Engineer: The target is virion protein 6 of Enterococcus phage phiEF24C: MNYPKREKVVEVSLASGTYSVFPRRLGVTTNDAMSIVNGAMKGAELPMIPVHKLADRDSELTYVNAFQIQTATENIVDVPERITSLYTKPEDETPEDEEVRLGTINNYFSLR

The starting antibody Fv is: VH: EVQLVQSGAEVKKPGSSVKVSCKASGYTYSYYFIHWVRQAPGQGLEWIGEIFFFTGSKKYNQKFKDRATLTVDKSTSTAYMELSSLRSEDTAVYYCARSELFIEGKPFGVWGQGTLVTVSS VL: DIQMTQSPSSVSASVGDRVTITCKASQSISDYLAWYQQKPGKSPKLLIYKAGTLQSGVPSRFSDSGSGTDFTLTISSLQPEDFATYFCQQTYDLPYTFGGGTKVEIK

Predicted starting complex, target first:
């Protein structure tokens, strides 16, 4: 089974730092995510966007004012080692342990 | 506050197509999905697909990917579902439902009233 | 596809009873589960989503518990307006799937 080692994000830069929008977690394409951010920056919709503080989709969400975004770029980030280390099946793995391992991987990549 | 209003009941012959509309009324905030779900008489609910209203990006249940077409018209705040090559098994109430992009869990918080599609020869 | 199995298929109960409905997923869906109520001739109505979050306007007698594969909807004191069919739904993976439903009937 081929699990990804990197994934596409939309990085938004503010004076406070760089934040990430994960298109797959939102259930949209990368192009959709860019369109959302760009529309919010232009005042087409409500300007508060939930973003992740780190390039890790399990990191803390915060809301940013899209009018304060300086740049929005597509980027590719590494999947965290805590997830990629699970891609290798351990020797003598029990069915229960396999369910936990695969469930952890799938939860990280869930389509929402 | 937000309501989804669907087009009226349809009677169709096998082999034909049907196009059901779903119009959003009330405050429009375009970062939402419109889902299509059907319910055959006395049966459970079956998800057909979704469309992201803002961009028109769509995803389908593989069972329907060859026959279903989802579209949106932003100028009228209306979503459409077209189902082709109709069979008697497609007789059902077809619902549209809305989920918000930024609400985790993607719950279907608003539903249309349903559109009965009857396919008979 | 992730299969959602509800039990029981029907429940006969009286006003004031505690009613419990279960929903089992064929694989872990984390906490991406929603509960809907449907009355005859009406569209479904969202009750609960994402690990016990109660939808606005839904009475507090409705609650749920569970994560992973096993989930439970509880109506703590059944009211006359609660006689309906209840569906669970997973939104963890495509296609989104619903349970077969549980009909709550007057005893």
């Amino acid at each position: 089974m081929n699990y990804p080692k990197r994934e596409k994000v939309v990085e938004v830069s503010l004076a406070s730092g760089t934040y990430s929008v994960f298109p797959r977690r939102l259930g949209v394409t990368t192009n959709d995510a860019m369109s959302i951010v760009n529309g919010a920056m232009k005042g087409a919709e409500l300007p508060m966007i939930p973003v992740h503080k780190l390039a890790d989709r399990d990191s803390e969400l915060t809301y940013v004012n899209a009018f304060q975004i300086q740049t929005a770029t597509e980027n590719i980030v590494d999947v965290p080692e805590r997830i990629t280390s699970l891609y290798t099946k351990p020797e003598d793995e029990t069915p229960e342990d396999e369910e936990v391992r695969l469930g952890t991987i799938n939860n990280y990549f869930s389509l929402r | 506050e937000v309501q989804l209003v669907q087009s009226g009941a349809e009677v169709k012959k096998p082999g034909s197509s049907v196009k059901v509309s779903c119009k959003a009324s009330g405050y429009t905030y375009s970062y939402y999905f419109i889902h299509w779900v059907r319910q055959a008489p006395g049966q459970g609910l079956e998800w057909i697909g979704e469309i992201f209203f803002f961009t028109g990006s769509k995803k389908y249940n593989q069972k329907f990917k060859d026959r279903a077409t989802l579209t949106v018209d932003k100028s009228t705040s209306t979503a459409y579902m077209e189902l082709s090559s109709l069979r008697s098994e497609d007789t059902a109430v077809y619902y549209c439902a809305r989920s918000e992009l930024f609400i985790e869990g993607k719950p279907f918080g608003v539903w249309g009233q349903g559109t009965l599609v009857t396919v008979s020869s | 596809d992730i299969q959602m199995t509800q039990s029981p298929s029907s429940v006969s109960a009286s006003v004031g009873d505690r009613v419990t409905i279960t929903c089992k997923a064929s694989q872990s869906i984390s906490d991406y589960l929603a509960w809907y109520q449907q009355k005859p001739g009406k569209s479904p109505k969202l009750l609960i989503y994402k690990a016990g979050t109660l939808q606005s306007g839904v009475p507090s007698r409705f609650s749920d518990s569970g994560s992973g594969t096993d989930f439970t909807l509880t109506i703590s004191s059944l009211q006359p307006e609660d006689f309906a069919t209840y569906f669970c739904q997973q939104t963890y993976d495509l296609p989104y799937t619903f349970g077969g439903g549980t009909k709550v009937e007057i005893k």

What is the site like?

Analyst: It combines helical residues, including Arg25, Leu26, Asp32, Ile36 and Asn107, with strand residues Ile49 and Pro50 and loops around Val28, Glu45 and Arg112. Target residues go unprefixed, while H: and L: mark the antibody's heavy and light chains, each numbered sequentially. All structures and binding changes here are computed, not measured in a lab.

Engineer: Classify the effect of H:Ser30Tyr with L:Ser30Glu, in CDR-H1 and CDR-L1: enhancing, neutral or detrimental?

Analyst: The start has no reliable placement on the target, so its contacts are unknown. The predicted effect is detrimental. This design cannot be placed either, and the start remains the running best.

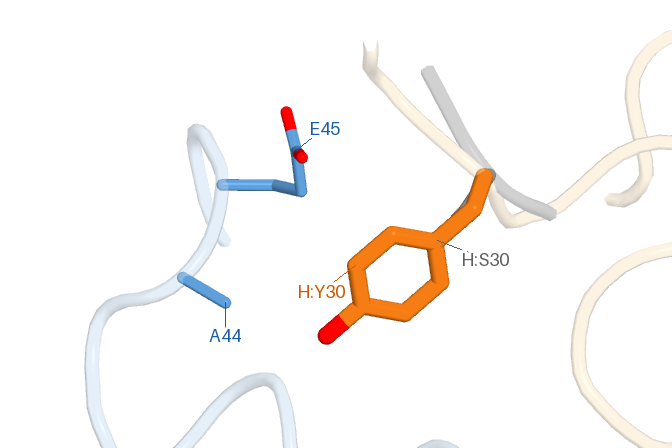
H:Ser30Tyr near Ala44 and Glu45, with the old side chain gray, the new one orange and target residues blue. The close-ups each come from a single predicted structure, whose polar contacts are dashed; some don't hold up in repeat predictions, and the text doesn't count them.

Engineer: Does combining H:Ser30Tyr with H:Thr55Asn in CDR-H2 and H:Phe102Trp in CDR-H3 leave binding intact?

Analyst: No, it impairs predicted binding. The pose stays uncertain, so no contacts explain why.

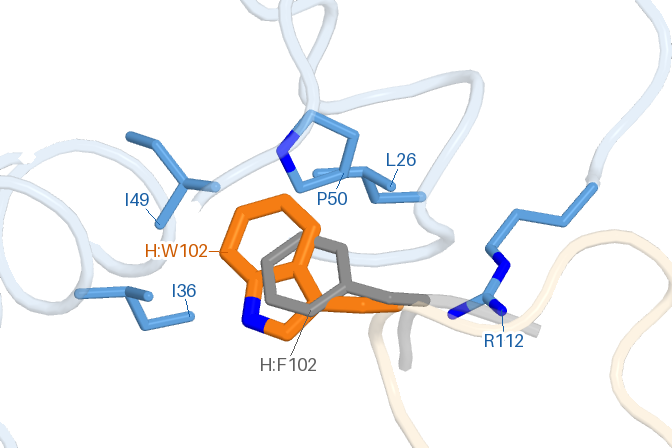
H:Phe102Trp with Leu26, Ile49 and Pro50.

Engineer: Is the binder improved by H:Phe54His and H:Ser57Arg in CDR-H2, plus L:Tyr92Ile in CDR-L3?

Analyst: It appears not; modelled binding worsens. With no dependable structure and the edits made together, none can be singled out.

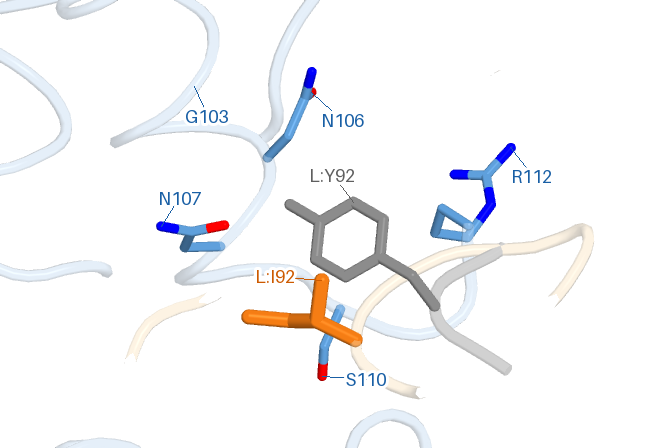
L:Tyr92Ile with Asn107, Ser110 and Arg112.

Engineer: How would you classify H:Phe52Tyr with H:Leu101Trp, which enlarge side chains in CDR-H2 and CDR-H3?

Analyst: Affinity-reducing, by prediction. Extra bulk might be unwelcome, but the binding geometry is unresolved. The start stays.

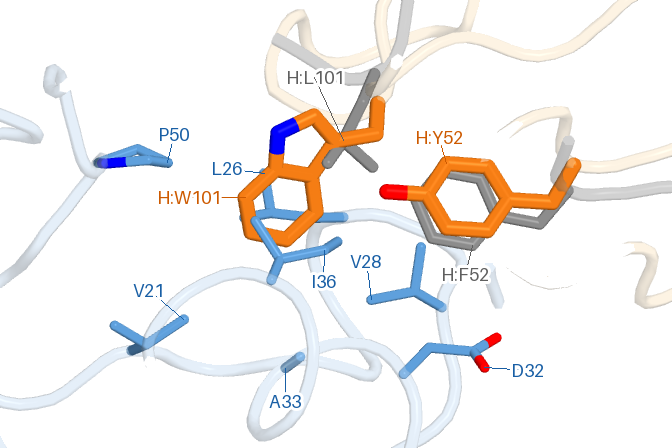
H:Leu101Trp and H:Phe52Tyr with Leu26, Val28, Asp32 and Ile36.

Engineer: Would a design with H:Phe52Leu, L:Tyr92Leu and, in CDR-L1, L:Asp31Asn bind less well than the running best?

Analyst: No, it is predicted to bind better, and it becomes the running best. A credible pose emerges: H:Leu52 rests against Val28 and Asp32, L:Leu92 meets Ser110, and L:Asn31 makes no consistent contact. Leucines may fit where aromatic rings are too large, though the credit belongs to the whole set.

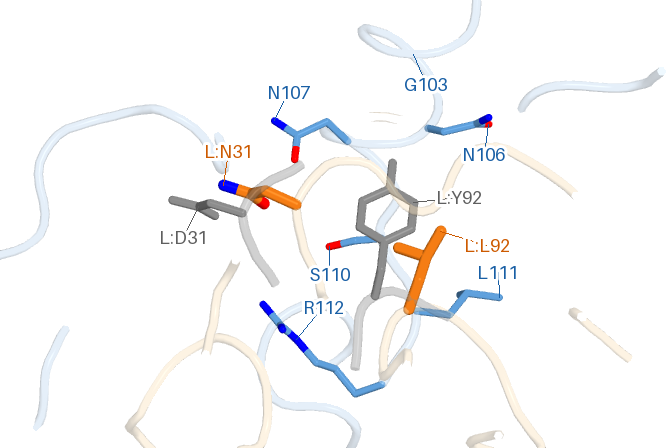
L:Tyr92Leu and L:Asp31Asn with Asn107, Ser110 and Leu111.

Engineer: H:Phe33 in CDR-H1 contacts Val28, and H:Phe54 lies against Ser35 and Ile36. Is H:Phe33Leu with H:Phe54Thr enhancing, neutral or detrimental?

Analyst: Neutral in the prediction, so neither is kept. H:Leu33 has no stable contact, and H:Thr54 only grazes Ile36. The pose shifts: H:Leu101 leaves Ile36, H:Ser30 trades its backbone hydrogen bond to Glu45 for packing, and H:Tyr31 reaches Ile49 and bonds to the Leu46 backbone. Those gains may offset the lost ring contacts.

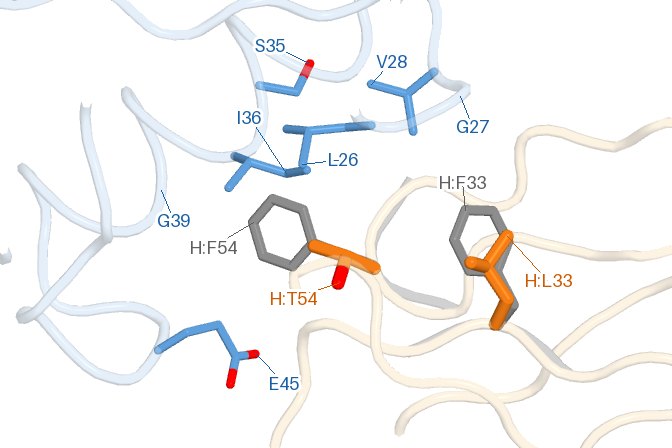
H:Phe54Thr and H:Phe33Leu with Val28, Ser35 and Ile36.

Engineer: H:Phe102 sits against Leu26 and Pro50, while L:Ser28 in CDR-L1 brushes Gly103. Do H:Phe102Tyr and L:Ser28Leu leave binding intact?

Analyst: No, computed binding weakens, and the pose becomes unreliable. A hydroxyl may be costly to bury on that nonpolar patch, but the light-chain edit could also be responsible.

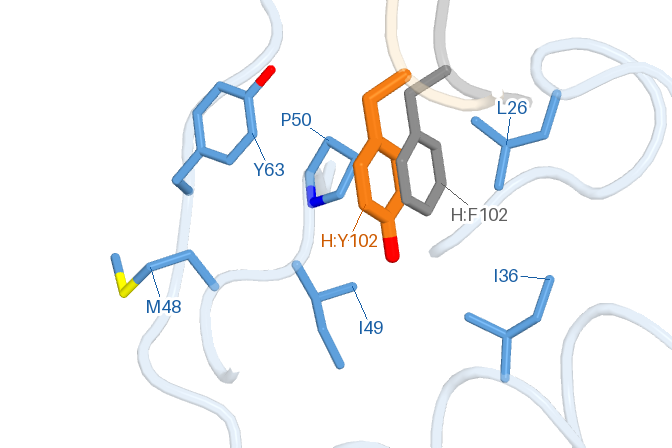
H:Phe102Tyr with Leu26, Ile49 and Pro50.

Engineer: H:Glu50 in CDR-H2 skims Gly27. H:Thr55 touches and hydrogen-bonds to Asp32, as L:Ser30 does to Asn107. Is the binder improved by H:Glu50Tyr, H:Thr55Tyr and L:Ser30Thr?

Analyst: It appears not; predicted binding worsens sharply, leaving no trustworthy pose. Tyrosine probably cannot put its hydroxyl where the short threonine meets Asp32, although the other edits may contribute.

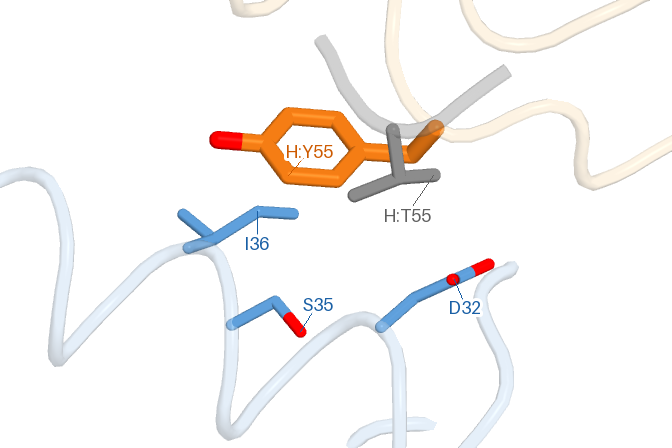
H:Thr55Tyr with Asp32, Ser35 and Ile36.

Engineer: H:Leu101 nestles against Leu26 and Ile36. Classify H:Leu101Ile paired with the same H:Glu50Tyr beside Gly27.

Analyst: It is expected to reduce affinity, and the placement is again uncertain. Isoleucine branches closer to the backbone and may fit poorly. However, this design and the previous one share H:Glu50Tyr, which makes that edit a suspect too.

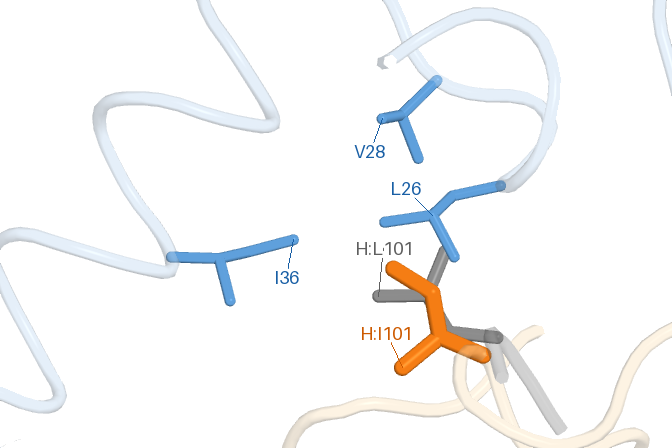
H:Leu101Ile with Leu26, Val28 and Ile36.

Engineer: H:Phe54 covers Ser35 and Ile36, and H:Gly105 in CDR-H3 just reaches Arg112. Would a design with H:Phe54Tyr and H:Gly105Pro bind less well?

Analyst: No, modelled binding improves, and both edits join the running best. H:Tyr54 keeps the same packing, while H:Pro105 has no persistent contact. H:Lys59 gains a hydrogen bond to the Gly27 backbone, and H:Leu101 loses touch with Leu26. Proline may stiffen the loop in a useful shape, but its effect is not isolated.

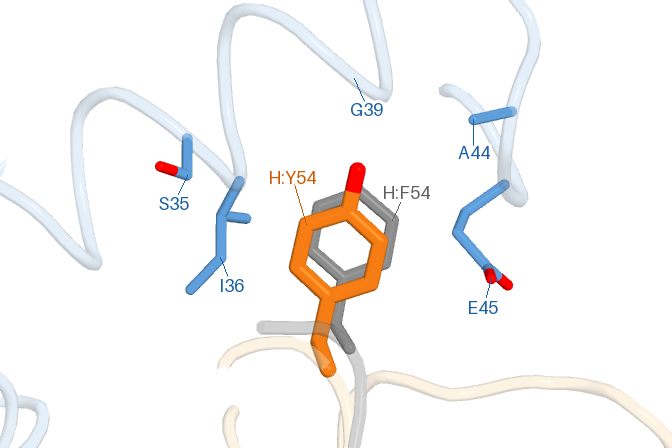
H:Phe54Tyr with Ser35, Ile36 and Gly39.

Engineer: H:Tyr31 in CDR-H1 hydrogen-bonds to the backbones of Ile36 and Ala40 and leans on Ile36 and Glu45. L:Asp93 in CDR-L3 contacts Leu111. Classify H:Tyr31Trp with L:Asp93Ser: enhancing, neutral or detrimental?

Analyst: Enhancing, as computed, and both carry forward. H:Trp31 gives up those bonds but spreads across Ile36, Gly39, Ala40 and Glu45, while L:Ser93 scarcely meets Leu111. New packing also joins H:Ser30 to Glu45, H:Phe102 to Ile49 and L:Leu92 to Asn107. Small glycine and alanine plausibly leave room for a broad ring on the helix, though removing the aspartate's charge may also help.

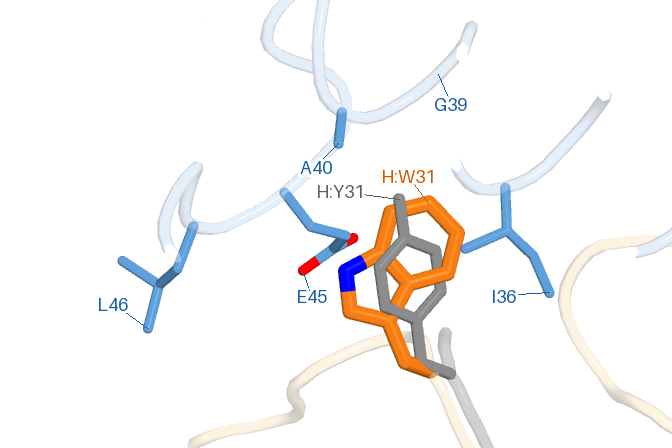
H:Tyr31Trp with Ile36, Gly39, Ala40 and Glu45.

Engineer: H:Tyr54 rests on Ser35 and Ile36, and L:Tyr96 in CDR-L3 grazes Arg112. Do H:Tyr54Phe and L:Tyr96Phe leave binding intact?

Analyst: Yes, predicted binding is essentially untouched, so the running best stands. H:Phe54 contacts Ser35 and Ala44, and L:Phe96 settles against Arg112, which gains a salt bridge with H:Glu50. H:Tyr27 meets Leu46, and H:Tyr29 bonds to it backbone to backbone. Meanwhile H:Ser30 loses its packing and side-chain bond with Glu45, and H:Phe33 leaves Val28. These changes may cancel, and neither tyrosine hydroxyl seems essential.

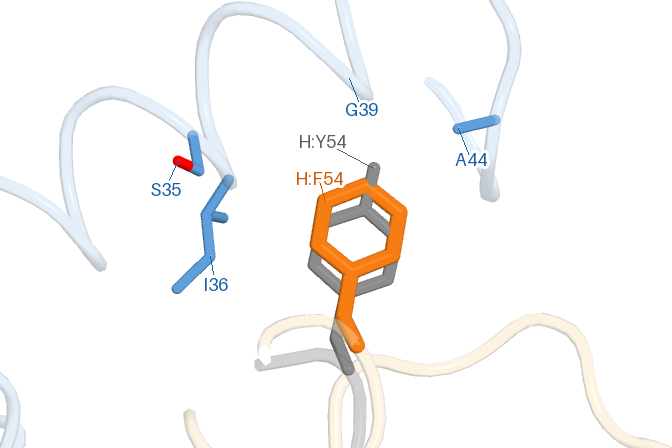
H:Tyr54Phe with Ser35, Ile36 and Ala44.

Engineer: In the running best, H:Leu101 touches both Leu26 and Ile36. H:Glu104 in CDR-H3 lies against Arg25 and forms salt bridges with it and Arg112. Is the binder improved by H:Leu101Phe and H:Glu104Asp?

Analyst: It appears not; computed binding is far worse, with no reliable pose. Aspartate keeps the charge but may be too short to reach both arginines, and phenylalanine may crowd the leucine's space. Either could explain the drop.

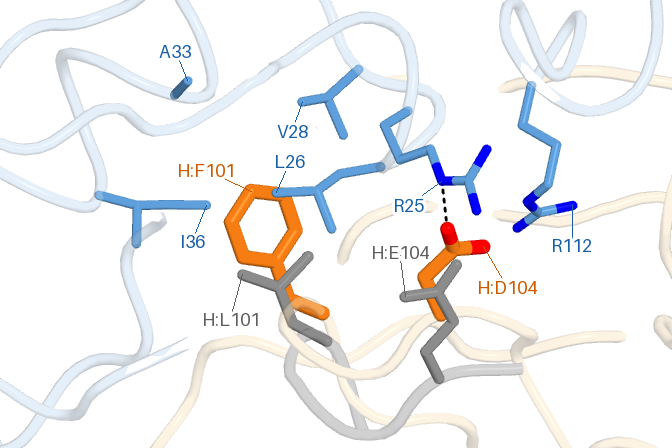
H:Leu101Phe and H:Glu104Asp with Arg25, Leu26, Ile36 and Arg112.

Engineer: H:Ser30 contacts Glu45, bonding through both backbone and side chain. H:Trp31 covers Ile36, Gly39, Ala40 and Glu45, and L:Leu92 meets Asn107. Classify the design with H:Ser30Thr, H:Trp31Tyr and L:Leu92Tyr.

Analyst: Strongly affinity-reducing, by prediction. H:Thr30 keeps the serine's contacts. H:Tyr31 regains its bonds to the Ile36 and Ala40 backbones but packs only against Ile36 and Glu45, and L:Tyr92 adds hydrogen bonds to Asn107. Further bonds link H:Tyr54 to Ser35, and H:Lys106 and L:Tyr32 to Arg112. The contacts do not readily explain so large a loss. Perhaps the new bonds merely replace bonds to water and cannot repay the lost tryptophan packing.

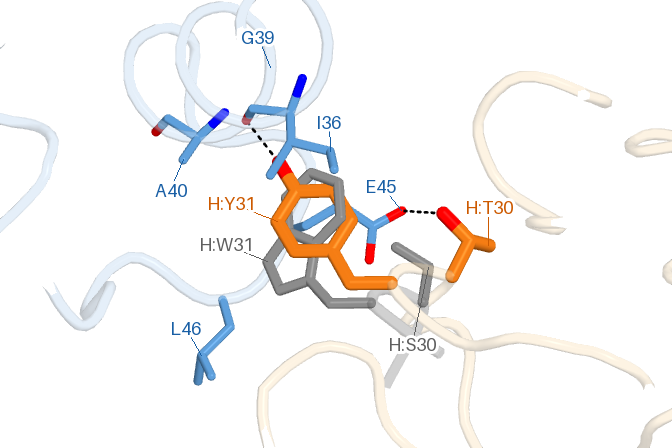
H:Trp31Tyr and H:Ser30Thr with Ile36, Gly39, Ala40 and Glu45.

Engineer: Which design is best overall?

Analyst: The one carrying H:Tyr31Trp, H:Phe52Leu, H:Phe54Tyr, H:Gly105Pro, L:Asp31Asn, L:Tyr92Leu and L:Asp93Ser. It is predicted to bind far better than the start, with moderate confidence in its interface.

Its sequence is: VH: EVQLVQSGAEVKKPGSSVKVSCKASGYTYSWYFIHWVRQAPGQGLEWIGEILFYTGSKKYNQKFKDRATLTVDKSTSTAYMELSSLRSEDTAVYYCARSELFIEPKPFGVWGQGTLVTVSS VL: DIQMTQSPSSVSASVGDRVTITCKASQSISNYLAWYQQKPGKSPKLLIYKAGTLQSGVPSRFSDSGSGTDFTLTISSLQPEDFATYFCQQTLSLPYTFGGGTKVEIK

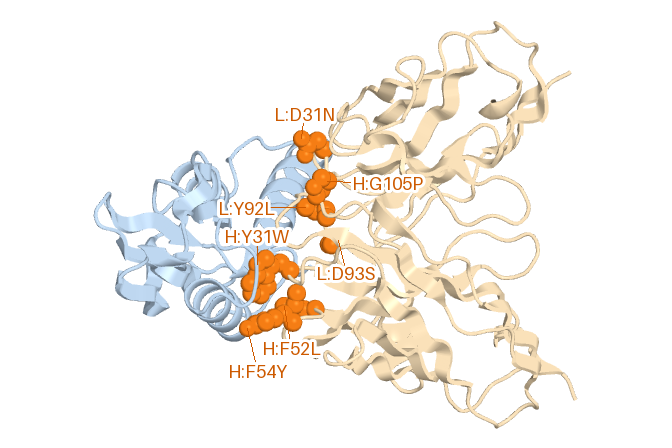
The whole final complex, target pale blue and binder pale orange, with side chains that differ from the start as orange spheres.

Engineer: What does this target want from a binder?

Analyst: The predictions favor nonpolar packing led by the heavy chain: a broad ring at H:Trp31 over Ile36, Gly39 and Ala40, leucine at H:Leu52 beside Val28, and H:Leu101 and H:Phe102 around Leu26. The H:Tyr54 position seems more tolerant. Around that core, they favor small hydroxyl side chains facing acids, with H:Ser30 at Glu45 and H:Thr55 and H:Ser57 at Asp32, and a long acidic one, H:Glu104, between Arg25 and Arg112. H:Lys59 and H:Lys106 bond to the target's backbone, while L:Leu92 and L:Leu94 hold its C-terminal stretch.

Since the edits come in groups, the cautions are inferences. The predictions disfavor designs that put aromatic rings in place of H:Glu50, H:Thr55 or H:Leu101, enlarge H:Phe102, shorten H:Glu104, or trade broad packing for extra hydrogen bonds.